# Minibinder variants against a Micromonosporaceae beta/gamma crystallin

Target, a beta/gamma crystallin from Micromonosporaceae: MDKRIRTVAGMTVAGIVAMAGLQAQPAQAAVVVPESGLTVFEGTFAEILLHVARPDGSCLALPPSAGSLTGERIVSQVSAFTGPDCTGLQQNLGTFRTFTPGKYRSFRAFSF

Starting minibinder: HLSISEKVFERFEKEPEEKGELRKKLEEKINNEGIFINLLHKKMPEASEEELIENFMPEGFSEEEKKLWRKHMKIIIKLVEELSQ

This is the structural model for those sequences.
Amino acid sequence: MDKRIRTVAGMTVAGIVAMAGLQAQPAQAAVVVPESGLTVFEGTFAEILLHVARPDGSCLALPPSAGSLTGERIVSQVSAFTGPDCTGLQQNLGTFRTFTPGKYRSFRAFSF
Amino acid sequence: HLSISEKVFERFEKEPEEKGELRKKLEEKINNEGIFINLLHKKMPEASEEELIENFMPEGFSEEEKKLWRKHMKIIIKLVEELSQ
């Protein structure tokens, strides 16, 4: 079966499993990252875990499996924290990068 | 009718699957290569080549793997540029 039409070619997490998971529609929606806002991914760009459309500096929990992020258009900075509720050591991550899963427990994101 | 990620992967399928250690490492470290290629394409107008290469690098690479990553990311970036015309 030709997989290029239904899924991304290569060794993907079974795109069919992602469609069956139905948390959101990241894999089924052709794995489209929202055009604006902060998107946080499992591992190294595996699945979208959460999206913050207009970051306002509020403290949010960072899922333990998160390992990458991208901020589009309005996102100016992401600060991650080793403890929950934005406690512990703070590290500025910038607007796109990979990071070690489990290193941070919470984060704040900001908009221009 | 093909997205940029589908075009890239179609190019890889026409060439031998053993394109090098980078492809294998992508499959081991990046569970969704389609998301990766799309993000790369979105950031290309906003980020330098060095930022793209370094900030997208999966965690845990050895120095030898980082060298391969840098070499092959330049190729992938150029391919994405060509296919997005």
């Amino acid at each position: 079966m030709d997989k290029r039409i239904r899924t991304v070619a290569g060794m993907t997490v079974a795109g069919i499993v992602a469609m069956a998971g139905l948390q959101a529609q990241p894999a089924q929606a052709a794995v489209v990252v929202p055009e604006s806002g902060l998107t946080v991914f499992e591992g190294t760009f595996a699945e979208i875990l959460l999206h913050v459309a207009r970051p306002d500096g509020s403290c949010l929990a960072l899922p333990p499996s998160a390992g990458s992020l991208t901020g589009e258009r309005i996102v100016s900075q992401v600060s991650a924290f080793t403890g929950p509720d934005c406690t512990g050591l703070q590290q500025n991550l910038g607007t796109f990068r990979t990071f070690t899963p489990g290193k941070y427990r919470s984060f704040r994101a900001f908009s221009f | 009718h093909l997205s940029i990620s589908e075009k890239v992967f179609e190019r890889f399928e026409k060439e031998p699957e053993e394109k090098g250690e980078l492809r294998k490492k992508l499959e081991e470290k990046i569970n969704n290569e389609g998301i990766f290629i799309n993000l790369l394409h979105k950031k290309m107008p906003e980020a330098s080549e060095e930022e793209l290469i370094e900030n997208f690098m999966p965690e845990g690479f050895s120095e030898e793997e980082k060298k391969l990553w840098r070499k092959h990311m330049k190729i992938i970036i150029k391919l994405v540029e060509e296919l997005s015309q």

All structures and outcomes described here were computed, by predicting each complex and evaluating its interface, and none was measured.

Trial 1. E27M was predicted to weaken binding greatly relative to the starting design, which remained the template (the best design so far, on which each trial was built). In binder helix 2, E27 had no stable contact with the target, yet the methionine variant could not be placed reliably. The contacts did not explain the loss.

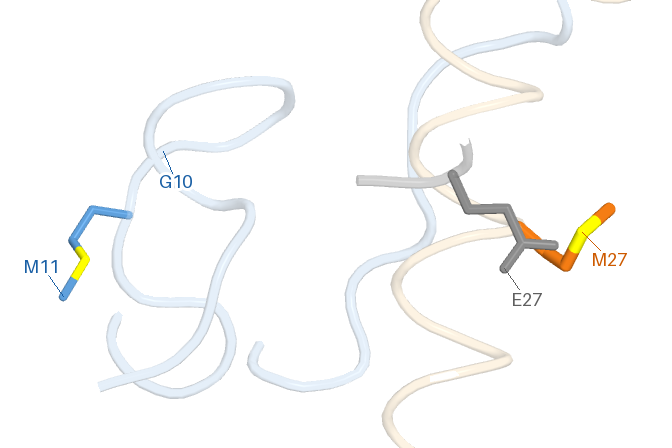
E27M near target G10 and M11, with the old side chain in gray, the new one in orange and target residues in blue. The close-ups each come from a single predicted structure, whose polar contacts are dashed; a bond that most other predictions lack is treated as absent in the text.

Trial 2. K42T came out behind in the prediction. The lysine, in helix 3, had only grazed target V33, P34, E35 and E72, and with threonine the binding mode became uncertain. A positive charge near the two glutamates may have helped, or the beta-branched threonine may have suited the helix poorly.

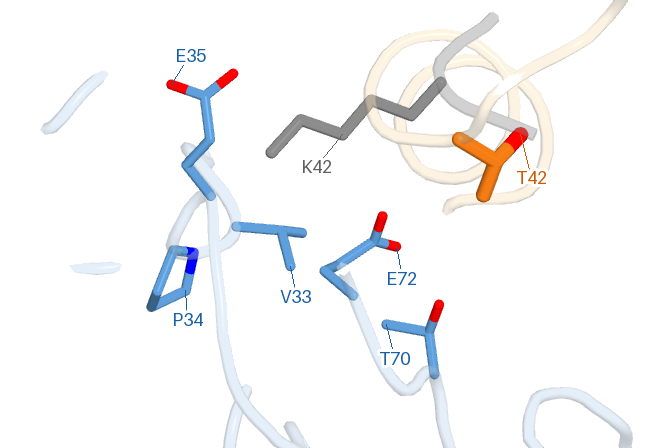
K42T laid onto the template's pose, with target V33, P34, E35, T70 and E72.

Trial 3. With I30H, predicted binding weakened. I30 sat in the loop before helix 3, just brushing target T44, and the more polar histidine left the model without a dependable placement. So light a contact offered little explanation.

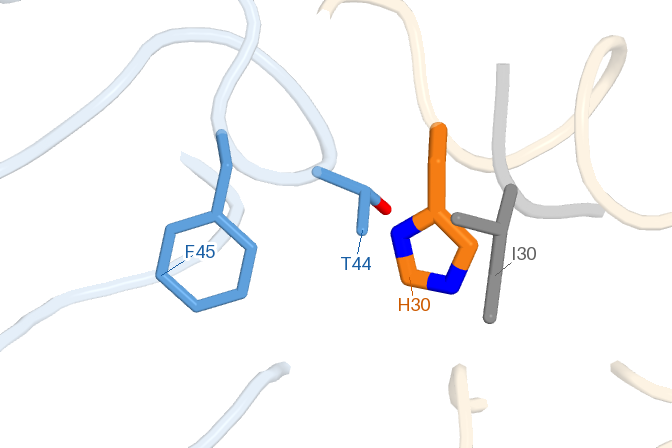
I30H beside target T44 and F45.

Trial 4. I35T came out far ahead in the prediction and became the template. The isoleucine, in helix 3, had rested against target V31, F41 and F45. Threonine instead hydrogen-bonded to the backbone of V31, the binder shifted, and its N32 gained a hydrogen bond to the backbone of target A29. A small side chain with a hydroxyl probably suited this spot because the target loop offered a backbone partner beside its hydrophobic patch.

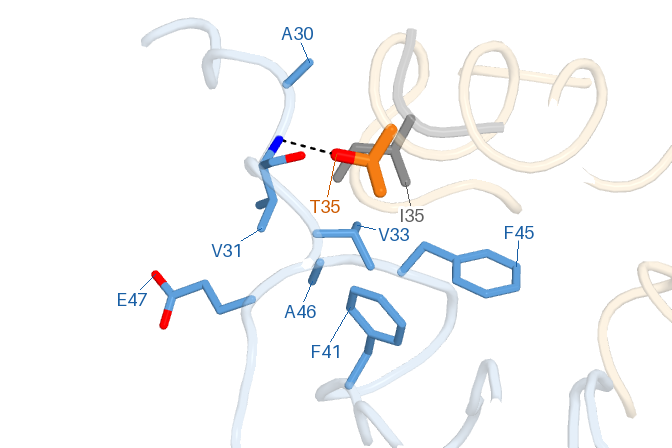
I35T among target V31, V33, F41 and F45.

Trial 5. L39H was predicted to weaken binding sharply. From helix 3, the leucine had nestled among target V33, F41, F45 and T70, whereas histidine gave no convincing complex. This largely nonpolar pocket probably accommodated a rigid, polar ring poorly.

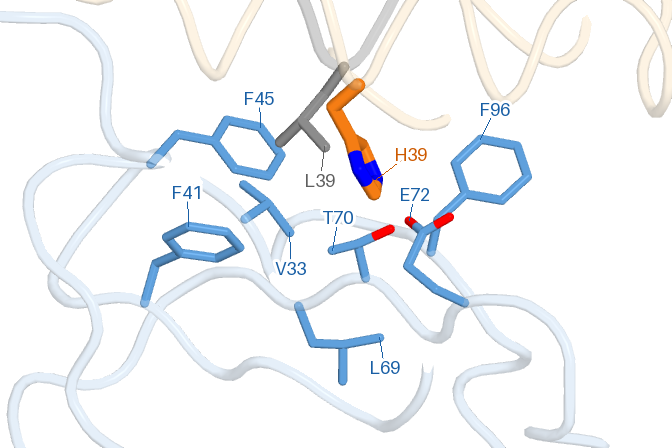
L39H laid onto the template's pose, with target V33, F41, F45, T70 and F96.

Trial 6. I30Y fell behind the template in the prediction. The isoleucine had lain against target T44, and tyrosine reached F45 as well. The binder moved and gained some contacts, but its K43 lost a hydrogen bond to target T70, and its A47 and N55 stopped packing against target F96. The larger ring may have cost more elsewhere than it added locally.

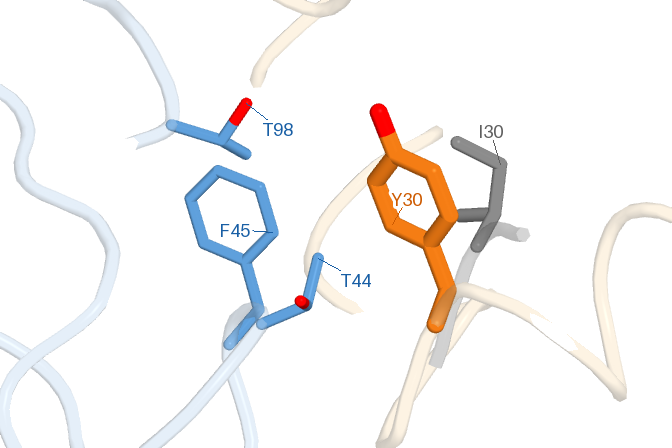
I30Y with target T44, F45 and T98.

Trial 7. N31E/K42S left predicted binding about the same and was not kept. Although the pose shifted, glutamate at loop position 31 touched target A46 just as asparagine had. Serine gave up the salt bridges that K42 made to target E35 and E72 in this template. Those bridges seemed dispensable, though the two mutations could have offset each other.

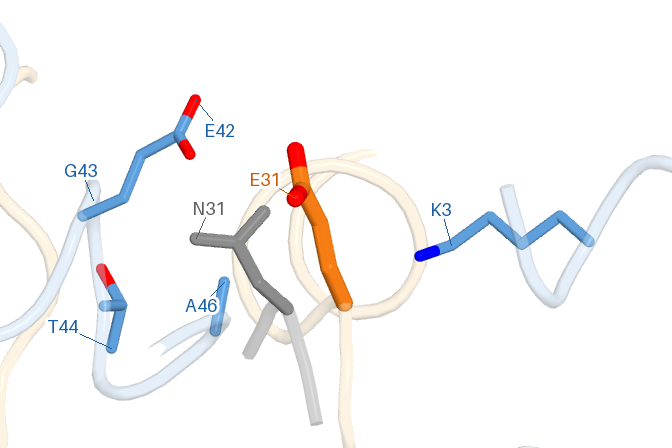
N31E near target E42, G43, T44 and A46.

Trial 8. T35F came out far behind in the prediction. Phenylalanine spread across target V31, V33, F41 and F45 but could not make threonine's hydrogen bond to the V31 backbone. In the altered pose, binder N32 lost its bond to target A29, and binder F36 left target F45. The added hydrophobic contact apparently did not make up for the polar anchoring.

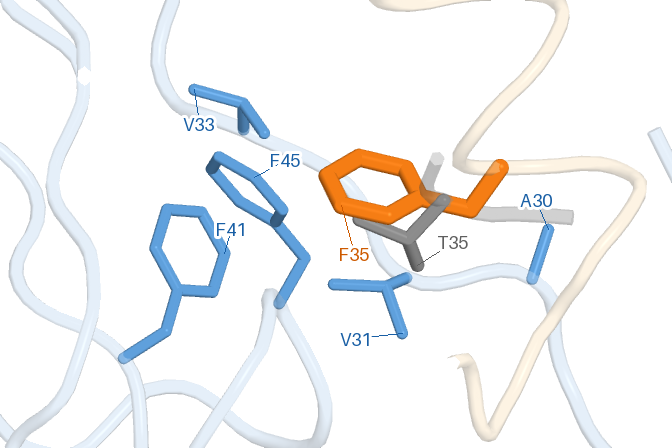
T35F among target A30, V31, V33, F41 and F45.

Trial 9. E6K/N32E was predicted to weaken binding. Position 6, in helix 1, had no lasting target contact with either residue. At loop position 32, glutamate traded the hydrogen bond to the target A29 backbone for contact with F45 and A46, and binder N31, F36 and K42 lost packing as the pose changed. N32E was the likelier cause, but it was not tested alone.

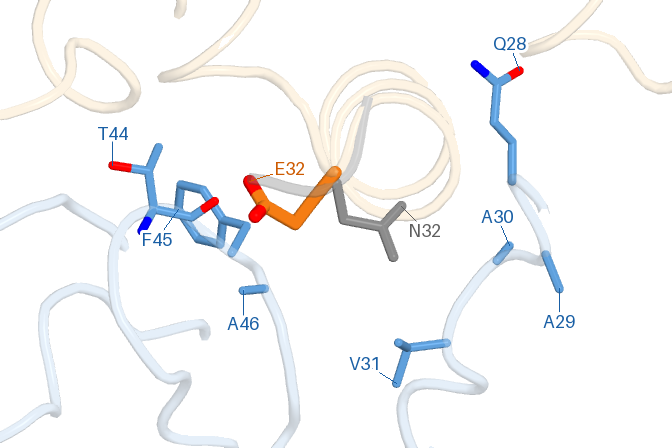
N32E with target Q28, A29, F45 and A46.

Trial 10. K43N trailed the template in the prediction. From helix 3, the lysine had hydrogen-bonded to target T70 and the G71 backbone, formed a salt bridge with E72 and leaned on F96. Asparagine kept only the F96 contact, suggesting that this site needed lysine's reach, its charge or both.

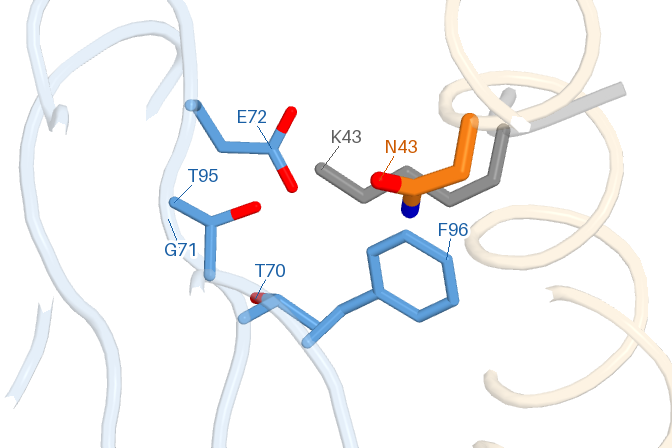
K43N beside target T70, G71, E72 and F96.

Trial 11. R23D came out about level in the prediction, so the template stayed. The arginine, in helix 2, had only skimmed target V13, and aspartate made no consistent contact. The pose shifted and the binder's F56 backbone gained a hydrogen bond to target T98, without clear benefit. The position was probably too peripheral for its charge to matter.

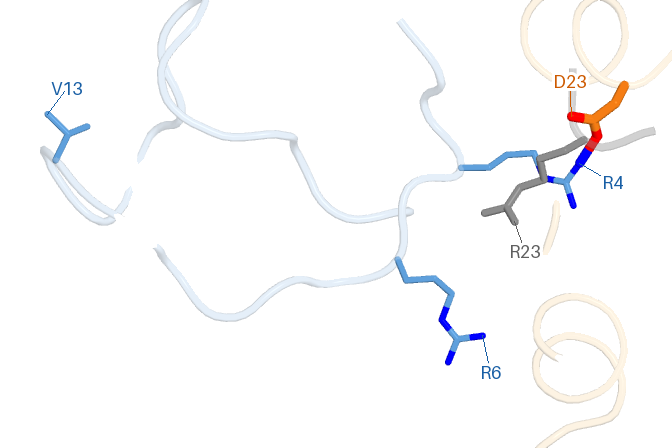
R23D near target R4, R6 and V13.

Trial 12. N55E weakened predicted binding. In helix 4, the asparagine had packed against target F96 and R97 and hydrogen-bonded to the F96 backbone, while its own backbone paired with that of T98. Glutamate replaced all this with a salt bridge to R97, and the shifted binder also lost the bond between its M57 backbone and target T98. Close pairing with this strand appeared to be worth more than a charge pair.

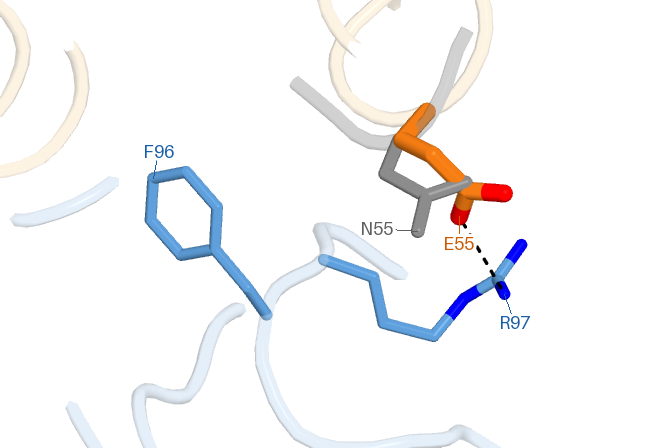
N55E beside target F96 and R97.

Trial 13. E10P came out behind in the prediction. Neither residue at this helix 1 position engaged the target, but the pose changed. Despite some new contacts, binder A47 and N55 lost their packing against target F96, and binder M57 lost its bond to target T98. Proline lacks the amide hydrogen that a helix uses, so it may have acted indirectly by distorting the binder.

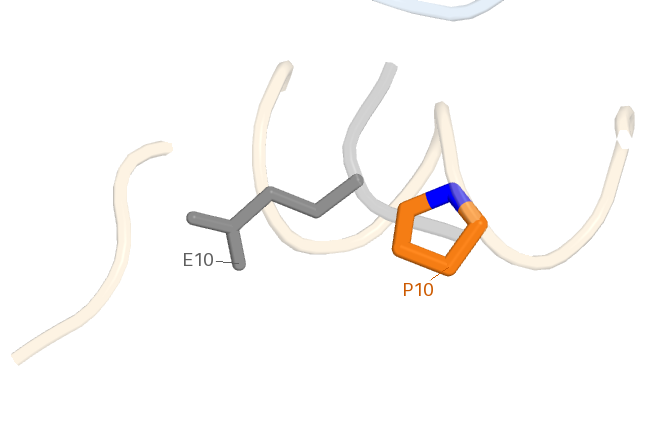
E10P with the old binder laid onto the new pose and no target residue close enough to draw.

Trial 14. N31D was predicted to strengthen binding and was carried forward. Asparagine had touched only target A46. Aspartate kept that contact, packed against target T44 and hydrogen-bonded to the T44 backbone through both its side chain and its own backbone. In the adjusted pose, binder N32 also paired with that backbone, while binder E59 exchanged packing against target T100 for a salt bridge with K103. The short carboxylate probably helped fasten the binder's loop to the target's.

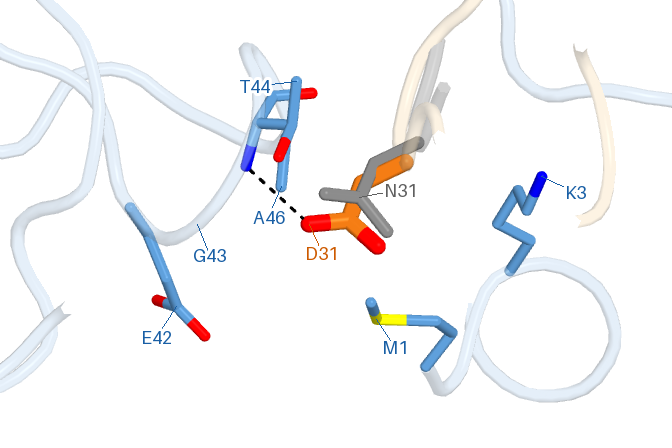
N31D near target K3, G43, T44 and A46.

Trial 15. K29Y/D31E made little difference to predicted binding and was set aside. In helix 2, K29 had scarcely reached target T44, whereas tyrosine settled against T44 and T98. The longer glutamate lost the contacts of D31, and binder N32 lost its bonds to target A29 and T44 as the pose moved. New aromatic packing may have balanced the loosened loop, though neither mutation was tried alone.

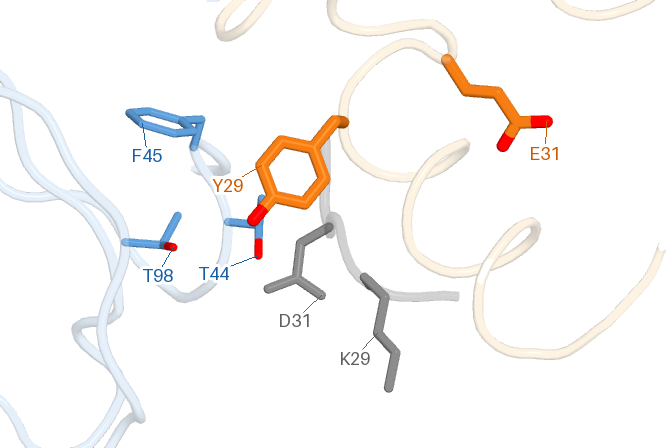
K29Y/D31E with the old binder laid onto the new pose, showing target T44, F45 and T98.

Trial 16. L39I/I76L came out ahead in the prediction and became the template. Isoleucine at 39 kept leucine's contacts with target V33, F41, F45 and T70, but not F96. Position 76, in helix 5, had no stable target contact before or after. Binder E59 gained a hydrogen bond to the target T100 backbone, while binder K42 lost its salt bridge to target E72. Either a better pocket fit or a change within the binder could have been responsible.

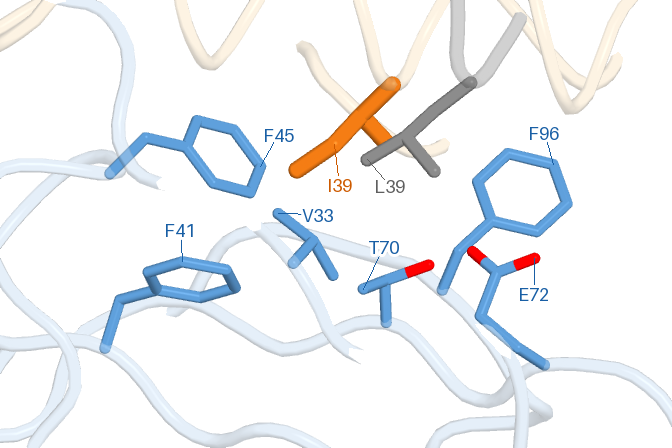
L39I among target V33, F41, F45, T70 and F96.

Trial 17. T35F, repeated on the newer template, was predicted to weaken binding severely. Threonine by now lay against target F41 and F45 besides bonding to the V31 backbone. Phenylalanine added packing against target V31 and V33 but lost that bond, and the displaced binder lost its I30 contact with target T44 and its N32 bond to target A29. As in trial 8, the site seemed to prefer a small hydrogen-bonding residue.

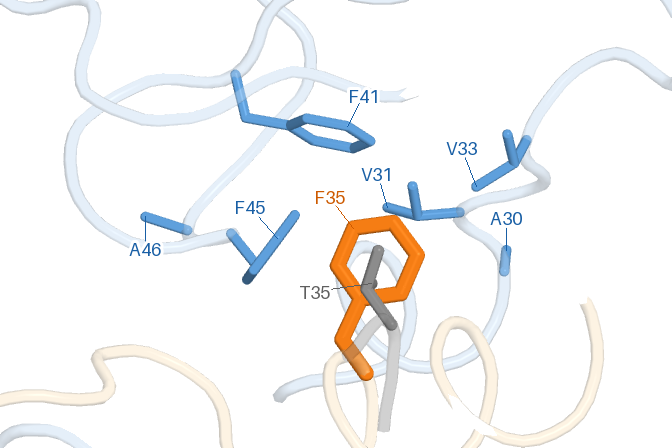
T35F with target V31, V33, F41, F45 and A46.

Trial 18. N32F finished far behind in the prediction. Asparagine had touched target Q28 and hydrogen-bonded to the A29 backbone, whereas phenylalanine found no steady partner. The binder shifted, and its neighboring D31 lost its bonds to target T44 and its contact with A46. The bulky ring probably unseated this part of the loop.

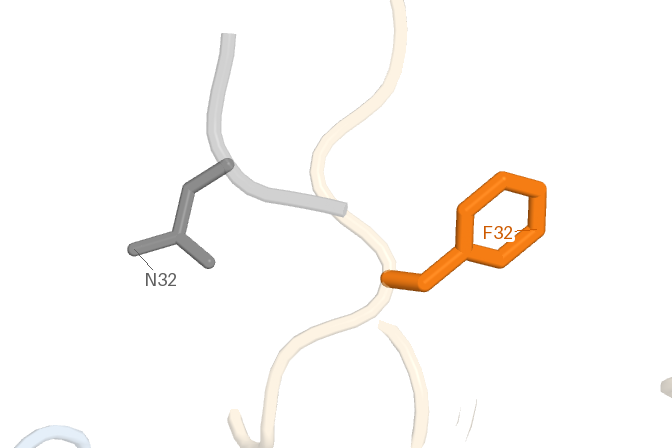
N32F with the old binder laid onto the new pose and no target residue near enough to show.

Trial 19. E33V strengthened predicted binding and was kept. The glutamate, in helix 3, had made only glancing contact with target K3 and R4, and valine had no persistent contact at all. The contacts did not account for the gain.

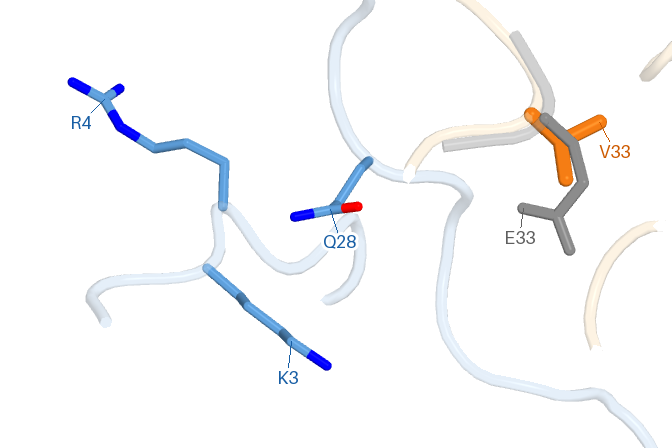
E33V near target K3, R4 and Q28.

The best design overall came from trial 19 and carried N31D/E33V/I35T/L39I/I76L. It came out far ahead of the start in the prediction, with a confidently modelled interface.

Final sequence: HLSISEKVFERFEKEPEEKGELRKKLEEKIDNVGTFINILHKKMPEASEEELIENFMPEGFSEEEKKLWRKHMKILIKLVEELSQ

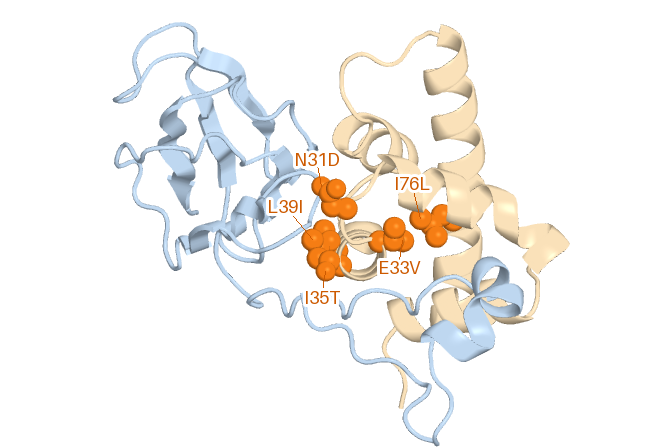
The final complex, with the target in pale blue, the binder in pale orange and side chains that differ from the start as orange spheres.

The predictions favored a hydrophobic center surrounded by hydrogen bonds to the target's backbone. At the center, an aliphatic residue at binder position 39 filled the pocket of target V33, F41, F45 and T70, while binder F36 and F56 covered target F45. Short polar side chains suited the edges, with binder D31, N32, T35 and N55 bonding to the backbones of target T44, A29, V31 and F96, respectively. Long charged residues completed the interface, binder K43 pairing with target E72 and binder E59 with target K103. Valine was also preferred to glutamate at binder position 33.

The predictions disfavored large hydrophobic residues at binder positions 32 and 35, histidine at 39, histidine or tyrosine at 30, a shorter neutral residue at 43 and glutamate at 55. E10P, E27M and K42T were also unfavorable despite lying outside the center. Extra packing or a new salt bridge generally did not pay when it displaced hydrogen bonds to the target's backbone.